# Nanobody mutations at a helical face of an Hpt domain-containing protein

A helical surface that mixes hydrophobic and charged side chains poses two demands: a binder must cover the nonpolar patches and give partners to the polar groups it shields from water. The target here is an Hpt domain-containing protein from Gammaproteobacteria, possibly one domain of it, and the binder is a 113-residue nanobody. All structures are computed, and every statement about binding rests on a prediction rather than a measurement.

Target sequence: MTELSPRAQVLQAQLLRRYLDSIPEKLTQLADAWAVVQASAWSADSLARLKTPVHRLAGSAGSYGLEEVGLAARTLDASLKVSGPTPEQQDEIEQQLETLLCALAVAQKKT

Starting nanobody: QVQLVESGGGLVQPGRSLRLSCAASGYIDDVILMAWYRQAPGKQRELVASINKFGNTVYADSVKGRFTISRDNGKNTVYLQMNSLKPEDTAVYYCNVFPGAYWGQGTQVTVSS

In silico complex, binder last:
């Protein structure tokens, strides 16, 4: 039941490689957005800009079998729904973003 | 295991300049950002400036036009040139690399007449 045809296995591997090759761009996008959140003292606009790439990862990573990335992205995506986060919420968001970045780096090295 | 060493802090009069340095060593391949933060007594730590591995910079509004972050290309050393210093800039300045919880011991900057 978990086995795909040989042609489907090749296609799946090709799609995964393309997704993995995009990880450096995703890491840069996240890091840049995070720097703007901090520089703007957590403005609503900057949080929305961070949420966009996080939300996309939350929706896509599971389809490529990147379950740790998917979990970290969904966790952070949920936390980014908060308007005007308290200092404790800000600490949680930072930790969750670090977890996501680490998961992405690990996924990148699997190639 | 990233090790960070800050230097360059001191006591200066308002309007003067200081240059902070931060040298990062260890397993640095995954470092995306290098940044300076500061913390005054009784206040939250705040980002001052960051630079990513491609040279893109971000500044807090309170320091734009006065502070410049830069990076030595061939080294994992980041600098913070602080011009036109004000008493409000008084803080312990910390270097940080992101991702990761790696912080230096900090360097004190005191701006007072």
């Amino acid at each position: 039941m978990t086995e795909l045809s040989p042609r489907a296995q090749v296609l799946q591997a090709q799609l995964l490689r393309r997704y993995l090759d995009s990880i450096p761009e995703k890491l840069t996008q996240l890091a840049d957005a995070w720097a703007v959140v901090q520089a703007s003292a957590w403005s609503a606009d900057s949080l929305a800009r961070l949420k966009t790439p996080v939300h996309r990862l939350a929706g896509s990573a599971g389809s490529y079998g990147l379950e740790e990335v998917g979990l970290a992205a969904r966790t952070l995506d949920a936390s980014l729904k908060v308007s005007g986060p308290t200092p404790e919420q800000q600490d949680e968001i930072e930790q969750q973003l670090e977890t996501l970045l680490c998961a992405l780096a690990v996924a990148q090295k699997k190639t | 295991q990233v090790q960070l060493v800050e230097s360059g802090g001191g006591l200066v009069q308002p309007g003067r300049s200081l240059r902070l340095s931060c040298a990062a060593s260890g397993y640095i391949d995954d470092v995306i950002l290098m940044a300076w933060y500061r913390q005054a007594p009784g206040k939250q730590r705040e980002l001052v400036a960051s630079i990513n591995k491609f040279g893109n910079t971000v500044y807090a509004d309170s320091v734009k036009g006065r502070f410049t972050i830069s990076r030595d290309n061939g080294k994992n050393t980041v600098y913070l040139q602080m011009n036109s210093l004000k008493p409000e800039d008084t803080a312990v300045y910390y270097c940080n690399v992101f991702p990761g919880a790696y912080w230096g011991q900090g360097t004190q900057v005191t701006v007072s007449s």

Numbering runs sequentially along each chain, without an antibody scheme. Each candidate is built on and compared with the current lead, initially the starting nanobody.

## CDR loop contacts along the helices

The first candidate, L33->I with G100->L, underperforms in silico. In the lead, CDR1 residue L33 rests against target A31, and the backbone of G100 in CDR3 hydrogen-bonds to target E98. The mutant has no reliable docking, so either the altered branching or the loss of glycine's flexibility could be responsible.

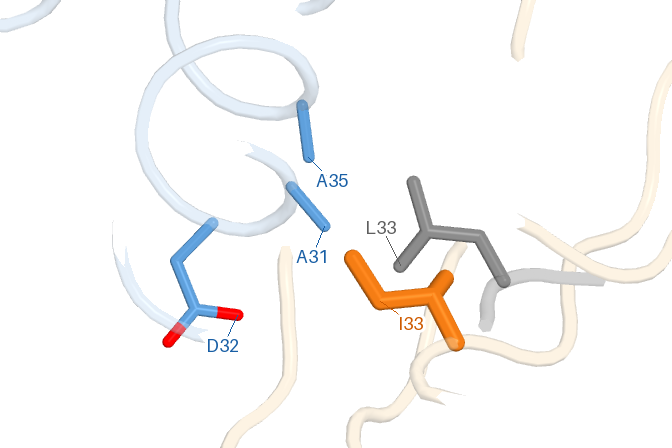
L33->I near target A31, D32 and A35, with the old side chain gray, the new one orange and target residues blue. Dashes in these pictures mark polar contacts in a single prediction; the text goes by what most predictions agree on, which may be fewer bonds.

Predicted affinity falls with S50->E and F54->G in CDR2. S50 only grazes target A35, while F54 lies against target T28. The mutations remove that ring and add a negative charge near target D32, both plausible costs, but the model cannot place the mutant with confidence.

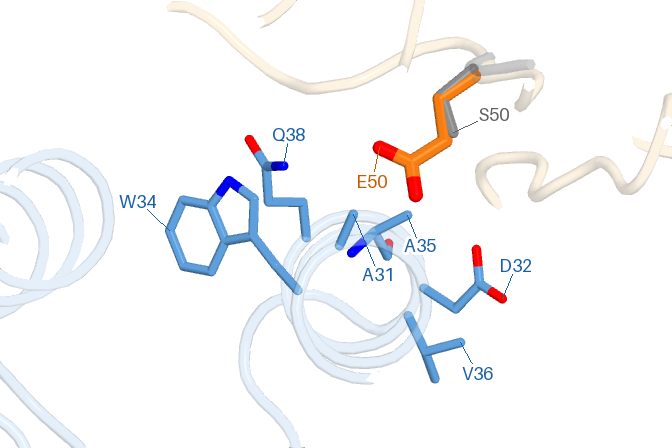
S50->E laid onto the earlier pose, near target D32, A35 and Q38.

N52->V alone is a predicted loss. This CDR2 asparagine hydrogen-bonds to target D32, which a valine side chain cannot do. No dependable pose remains, suggesting that the polar contact helps to position the loop.

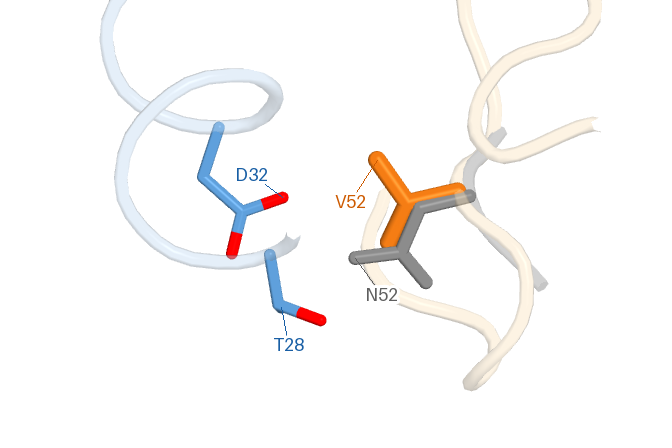
N52->V laid onto the earlier pose, beside target T28 and D32.

With F98->E and P99->H in CDR3, the nanobody is less likely to bind, by the model. F98 covers target W34, L97, E98 and L101, and P99 also touches target L101. The mutant's placement is uncertain; a carboxylate probably suits this largely hydrophobic patch poorly, though losing the rigid proline may also matter.

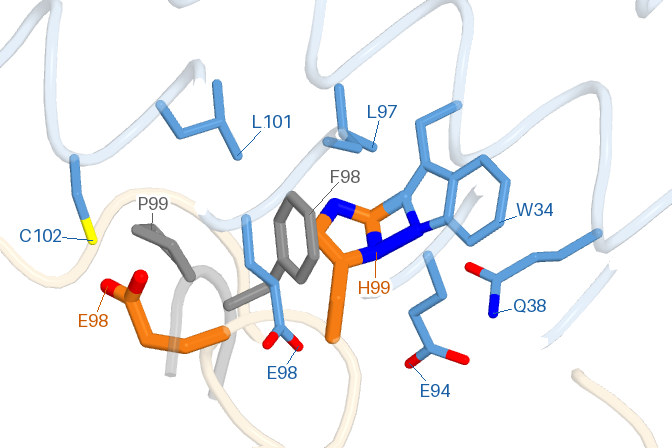
F98->E and P99->H near target W34, L97, E98 and L101.

The pair S50->R and F98->Y underperforms in silico and yields no trustworthy complex. A long cation replaces the small serine near target A35, and the ring against target W34 acquires a hydroxyl. Their effects cannot be separated here.

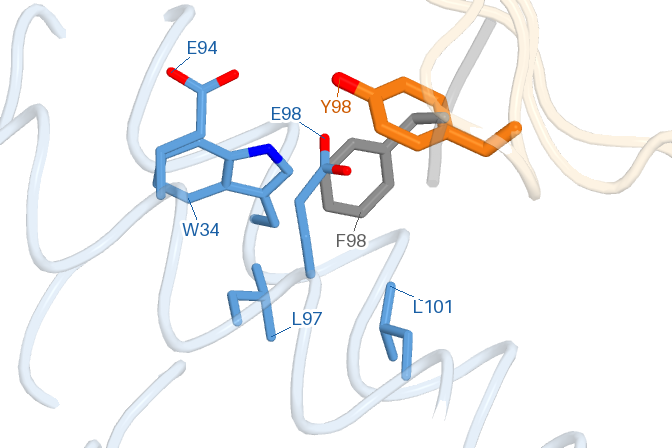
F98->Y laid onto the earlier pose, near target W34, L97, E98 and L101.

Combining F98->G with G100->A lowers predicted affinity and leaves the docking unresolved. Glycine strips away the ring covering target W34 and L101, a likely cost, while alanine may restrict the backbone that bonds to target E98.

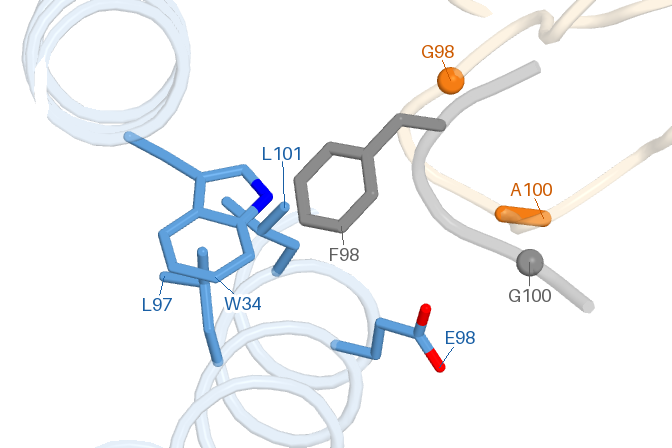
F98->G and G100->A beside target W34, L97, E98 and L101.

N52->R with G100->K gives a predicted loss. The original residues hydrogen-bond to target D32 and E98, respectively. Cations might seem suited to those acids, but no credible pose emerges, perhaps because long side chains do not fit these positions.

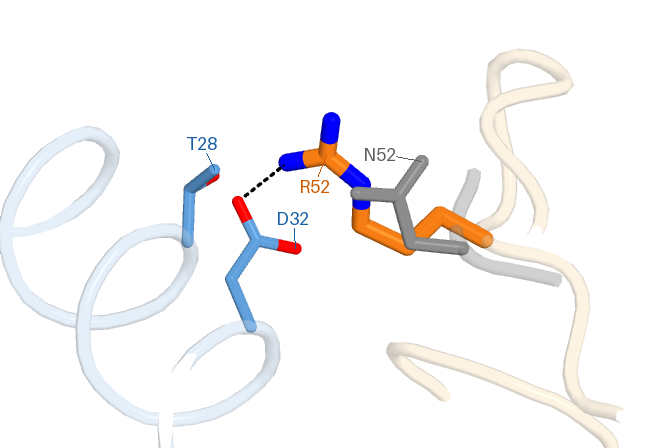
N52->R near target T28 and D32.

## The charged margins of the site

A101->R outperforms the starting nanobody in silico. The CDR3 alanine has no stable target contact, whereas arginine reaches target D91 and forms a salt bridge. Its length and charge appear to suit this acidic margin, and the candidate becomes the current lead.

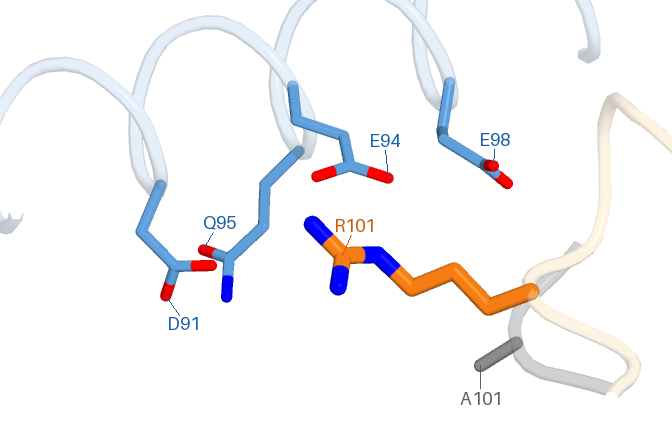
A101->R near target D91, E94, Q95 and E98.

The CDR1 mutations D30->N and I32->N make binding less likely, by the model. D30 forms a salt bridge with target K109, and I32 sits against target L27 and A31. Two neutral amides give up both the charge and the nonpolar surface, which may explain why the mutant finds no convincing position.

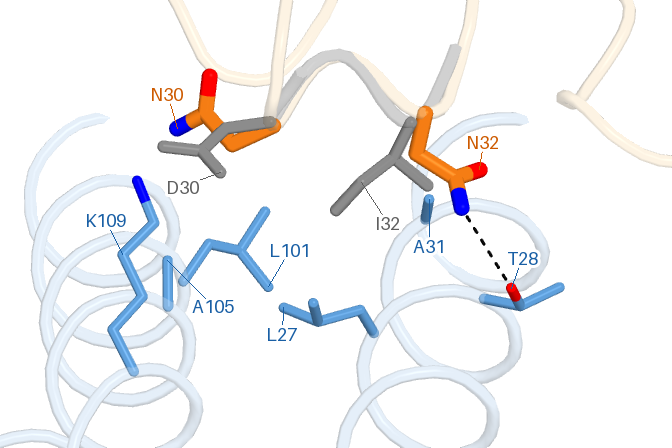
D30->N and I32->N near target L27, A31 and K109.

## The surface around target A31 and W34

Predicted affinity rises with L33->M and F98->Y. M33 extends leucine's contact with target A31 to include A35. Y98 hydrogen-bonds to target W34 and stays against W34 and L101, although phenylalanine's contacts with target L97 and E98 lapse, as does the bridge from R101 to target D91. Tyrosine is thus compatible with the site, which casts suspicion on S50->R in the earlier pairing. Both mutations enter the current lead.

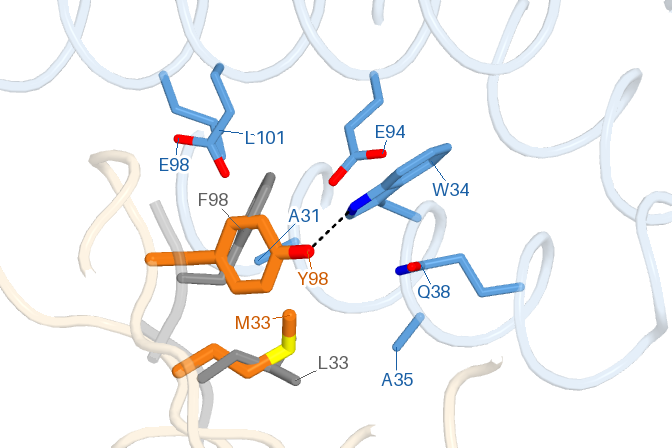
L33->M and F98->Y near target A31, W34, A35 and L101.

M33->Y with the reversion Y98->F is a predicted loss. Y33 keeps target A31 and hydrogen-bonds to target Q38, but loses A35. F98 regains target L97 and E98 while giving up the hydrogen bond to W34, and R101 loses a contact it has with target E98 in the lead. The new contacts apparently fail to offset those lost.

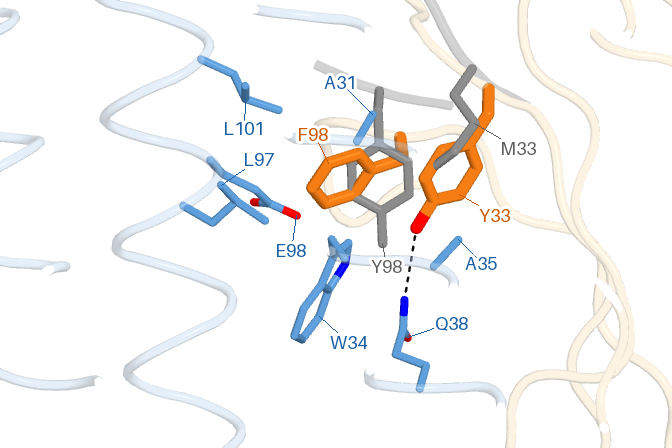
M33->Y and Y98->F near target A31, W34, Q38 and L101.

Pairing I32->L with M33->Y outperforms the current lead in silico and replaces it. L32 retains target L27 and A31 and also reaches L101, touching both helices. Y33 lies against target A31, W34 and A35 and hydrogen-bonds to Q38. Y98 gains target A31 but loses its hydrogen bond to W34, and R101 again loses contact with target E98. Broader nonpolar coverage may explain the result, with the value of Y33 seeming to depend on the residues at binder positions 32 and 98.

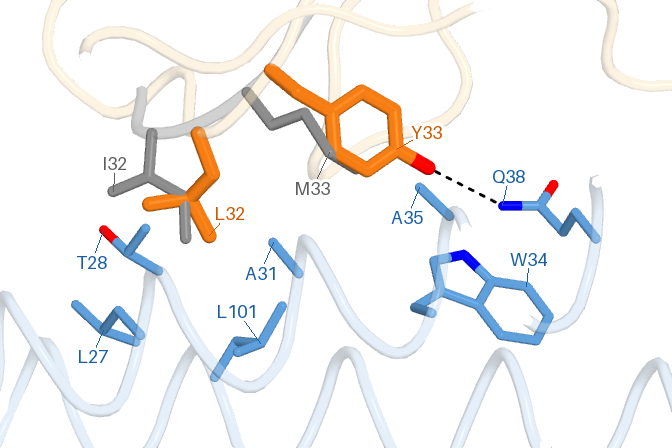
I32->L and M33->Y near target L27, A31, W34, Q38 and L101.

## The rim near target T28 and D32

I28->L in CDR1 and F54->M in CDR2 together bring a predicted gain, and both are carried forward. Neither residue at binder position 28 contacts the target consistently, and M54 gives up phenylalanine's contact with target T28. The contacts do not explain this result.

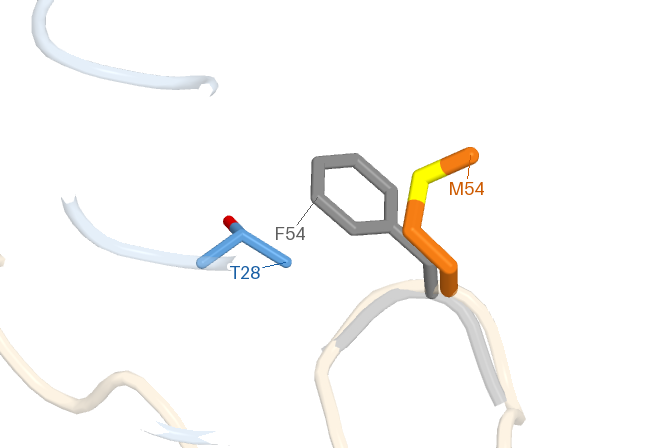
F54->M beside target T28.

With N52->Q and P99->A, predicted affinity falls sharply and no reliable pose is found. Glutamine keeps the amide that bonds to target D32 but moves it one carbon farther out. Alanine removes the proline ring touching target L101. Either could disturb a closely fitted loop.

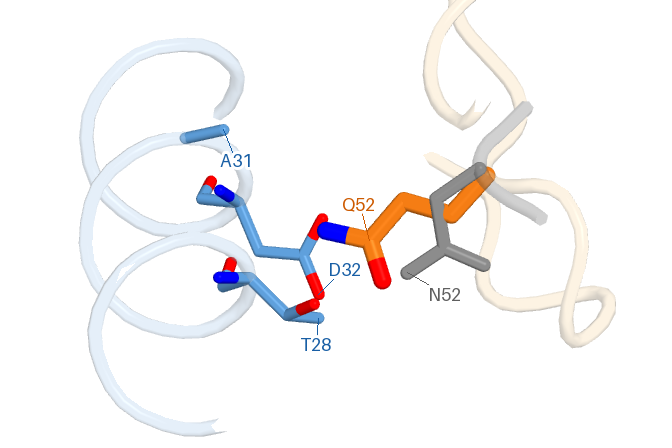
N52->Q laid onto the earlier pose, near target T28, A31 and D32.

## Contacts near target A35 and E98

R101->Y produces a large predicted loss. In the current lead, the arginine forms a salt bridge with target E98, while tyrosine makes no lasting contact. Since alanine also ranks below arginine here, charge appears to matter more than bulk.

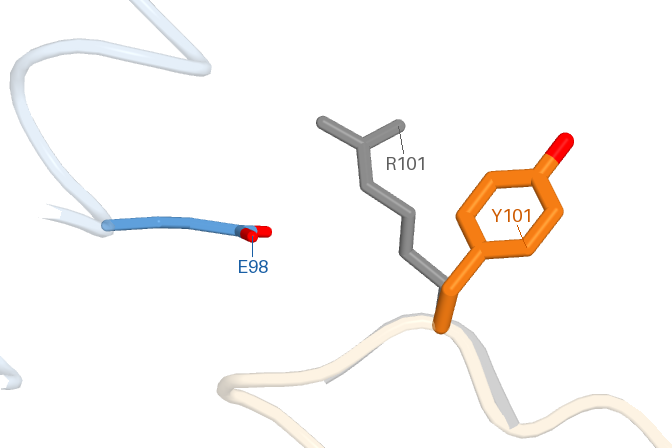
R101->Y beside target E98.

V58->L with Y98->L underperforms badly in silico, leaving the complex poorly defined. V58 in CDR2 fits against target A35 and V36, and Y98 spans target A31, W34, E98 and L101. Leucine may crowd the first spot or cover the second less well than a flat ring.

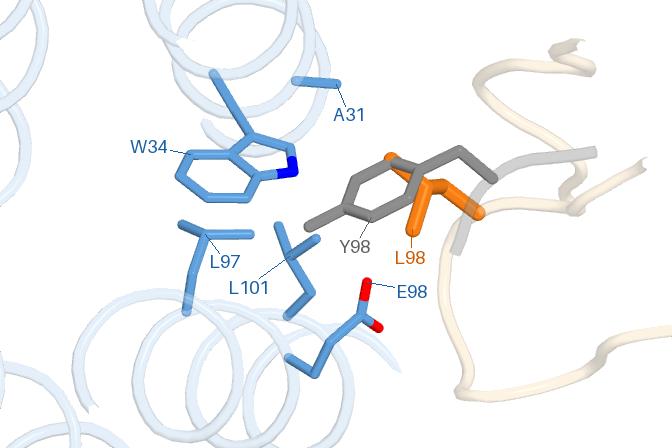
Y98->L near target A31, W34, E98 and L101.

## What the target favors

The best design overall carries I28->L, I32->L, L33->Y, F54->M, F98->Y and A101->R. It has a confidently modelled interface and far outperforms the starting nanobody in silico.

Final nanobody: QVQLVESGGGLVQPGRSLRLSCAASGYLDDVLYMAWYRQAPGKQRELVASINKMGNTVYADSVKGRFTISRDNGKNTVYLQMNSLKPEDTAVYYCNVYPGRYWGQGTQVTVSS

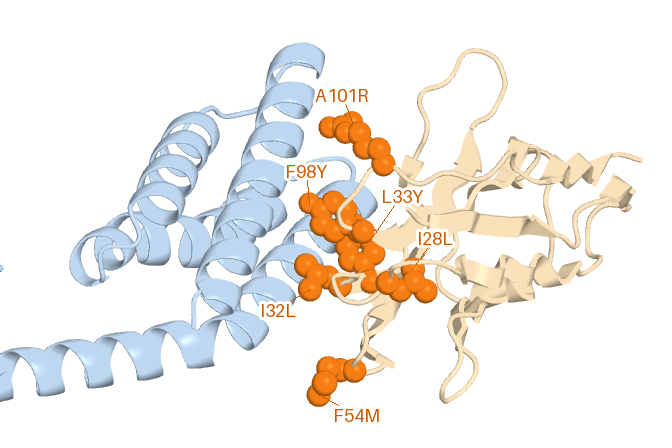
The whole final complex, with the target pale blue, the binder pale orange and side chains that differ from the start as orange spheres.

The predictions favor a hydrophobic center: leucine at binder position 32, tyrosines at 33 and 98, and proline at 99, together covering target L27, A31, W34, A35 and L101. Binder V58 and framework L47 extend this cover to target V36 and A39, although L47 is untested.

Around that center, they favor well-placed polar partners: binder N52 for target D32, D30 for target K109, and R101 for the acidic stretch around target E98. Binder Y33 and the untested framework Y37 hydrogen-bond to target Q38.

The clearest changes to avoid are valine at binder position 52 and tyrosine in place of R101, each tested alone. Paired mutations give weaker evidence against a nonaromatic residue at 98, long charged side chains at 50, asparagines at 30 and 32, and replacement of P99 or G100.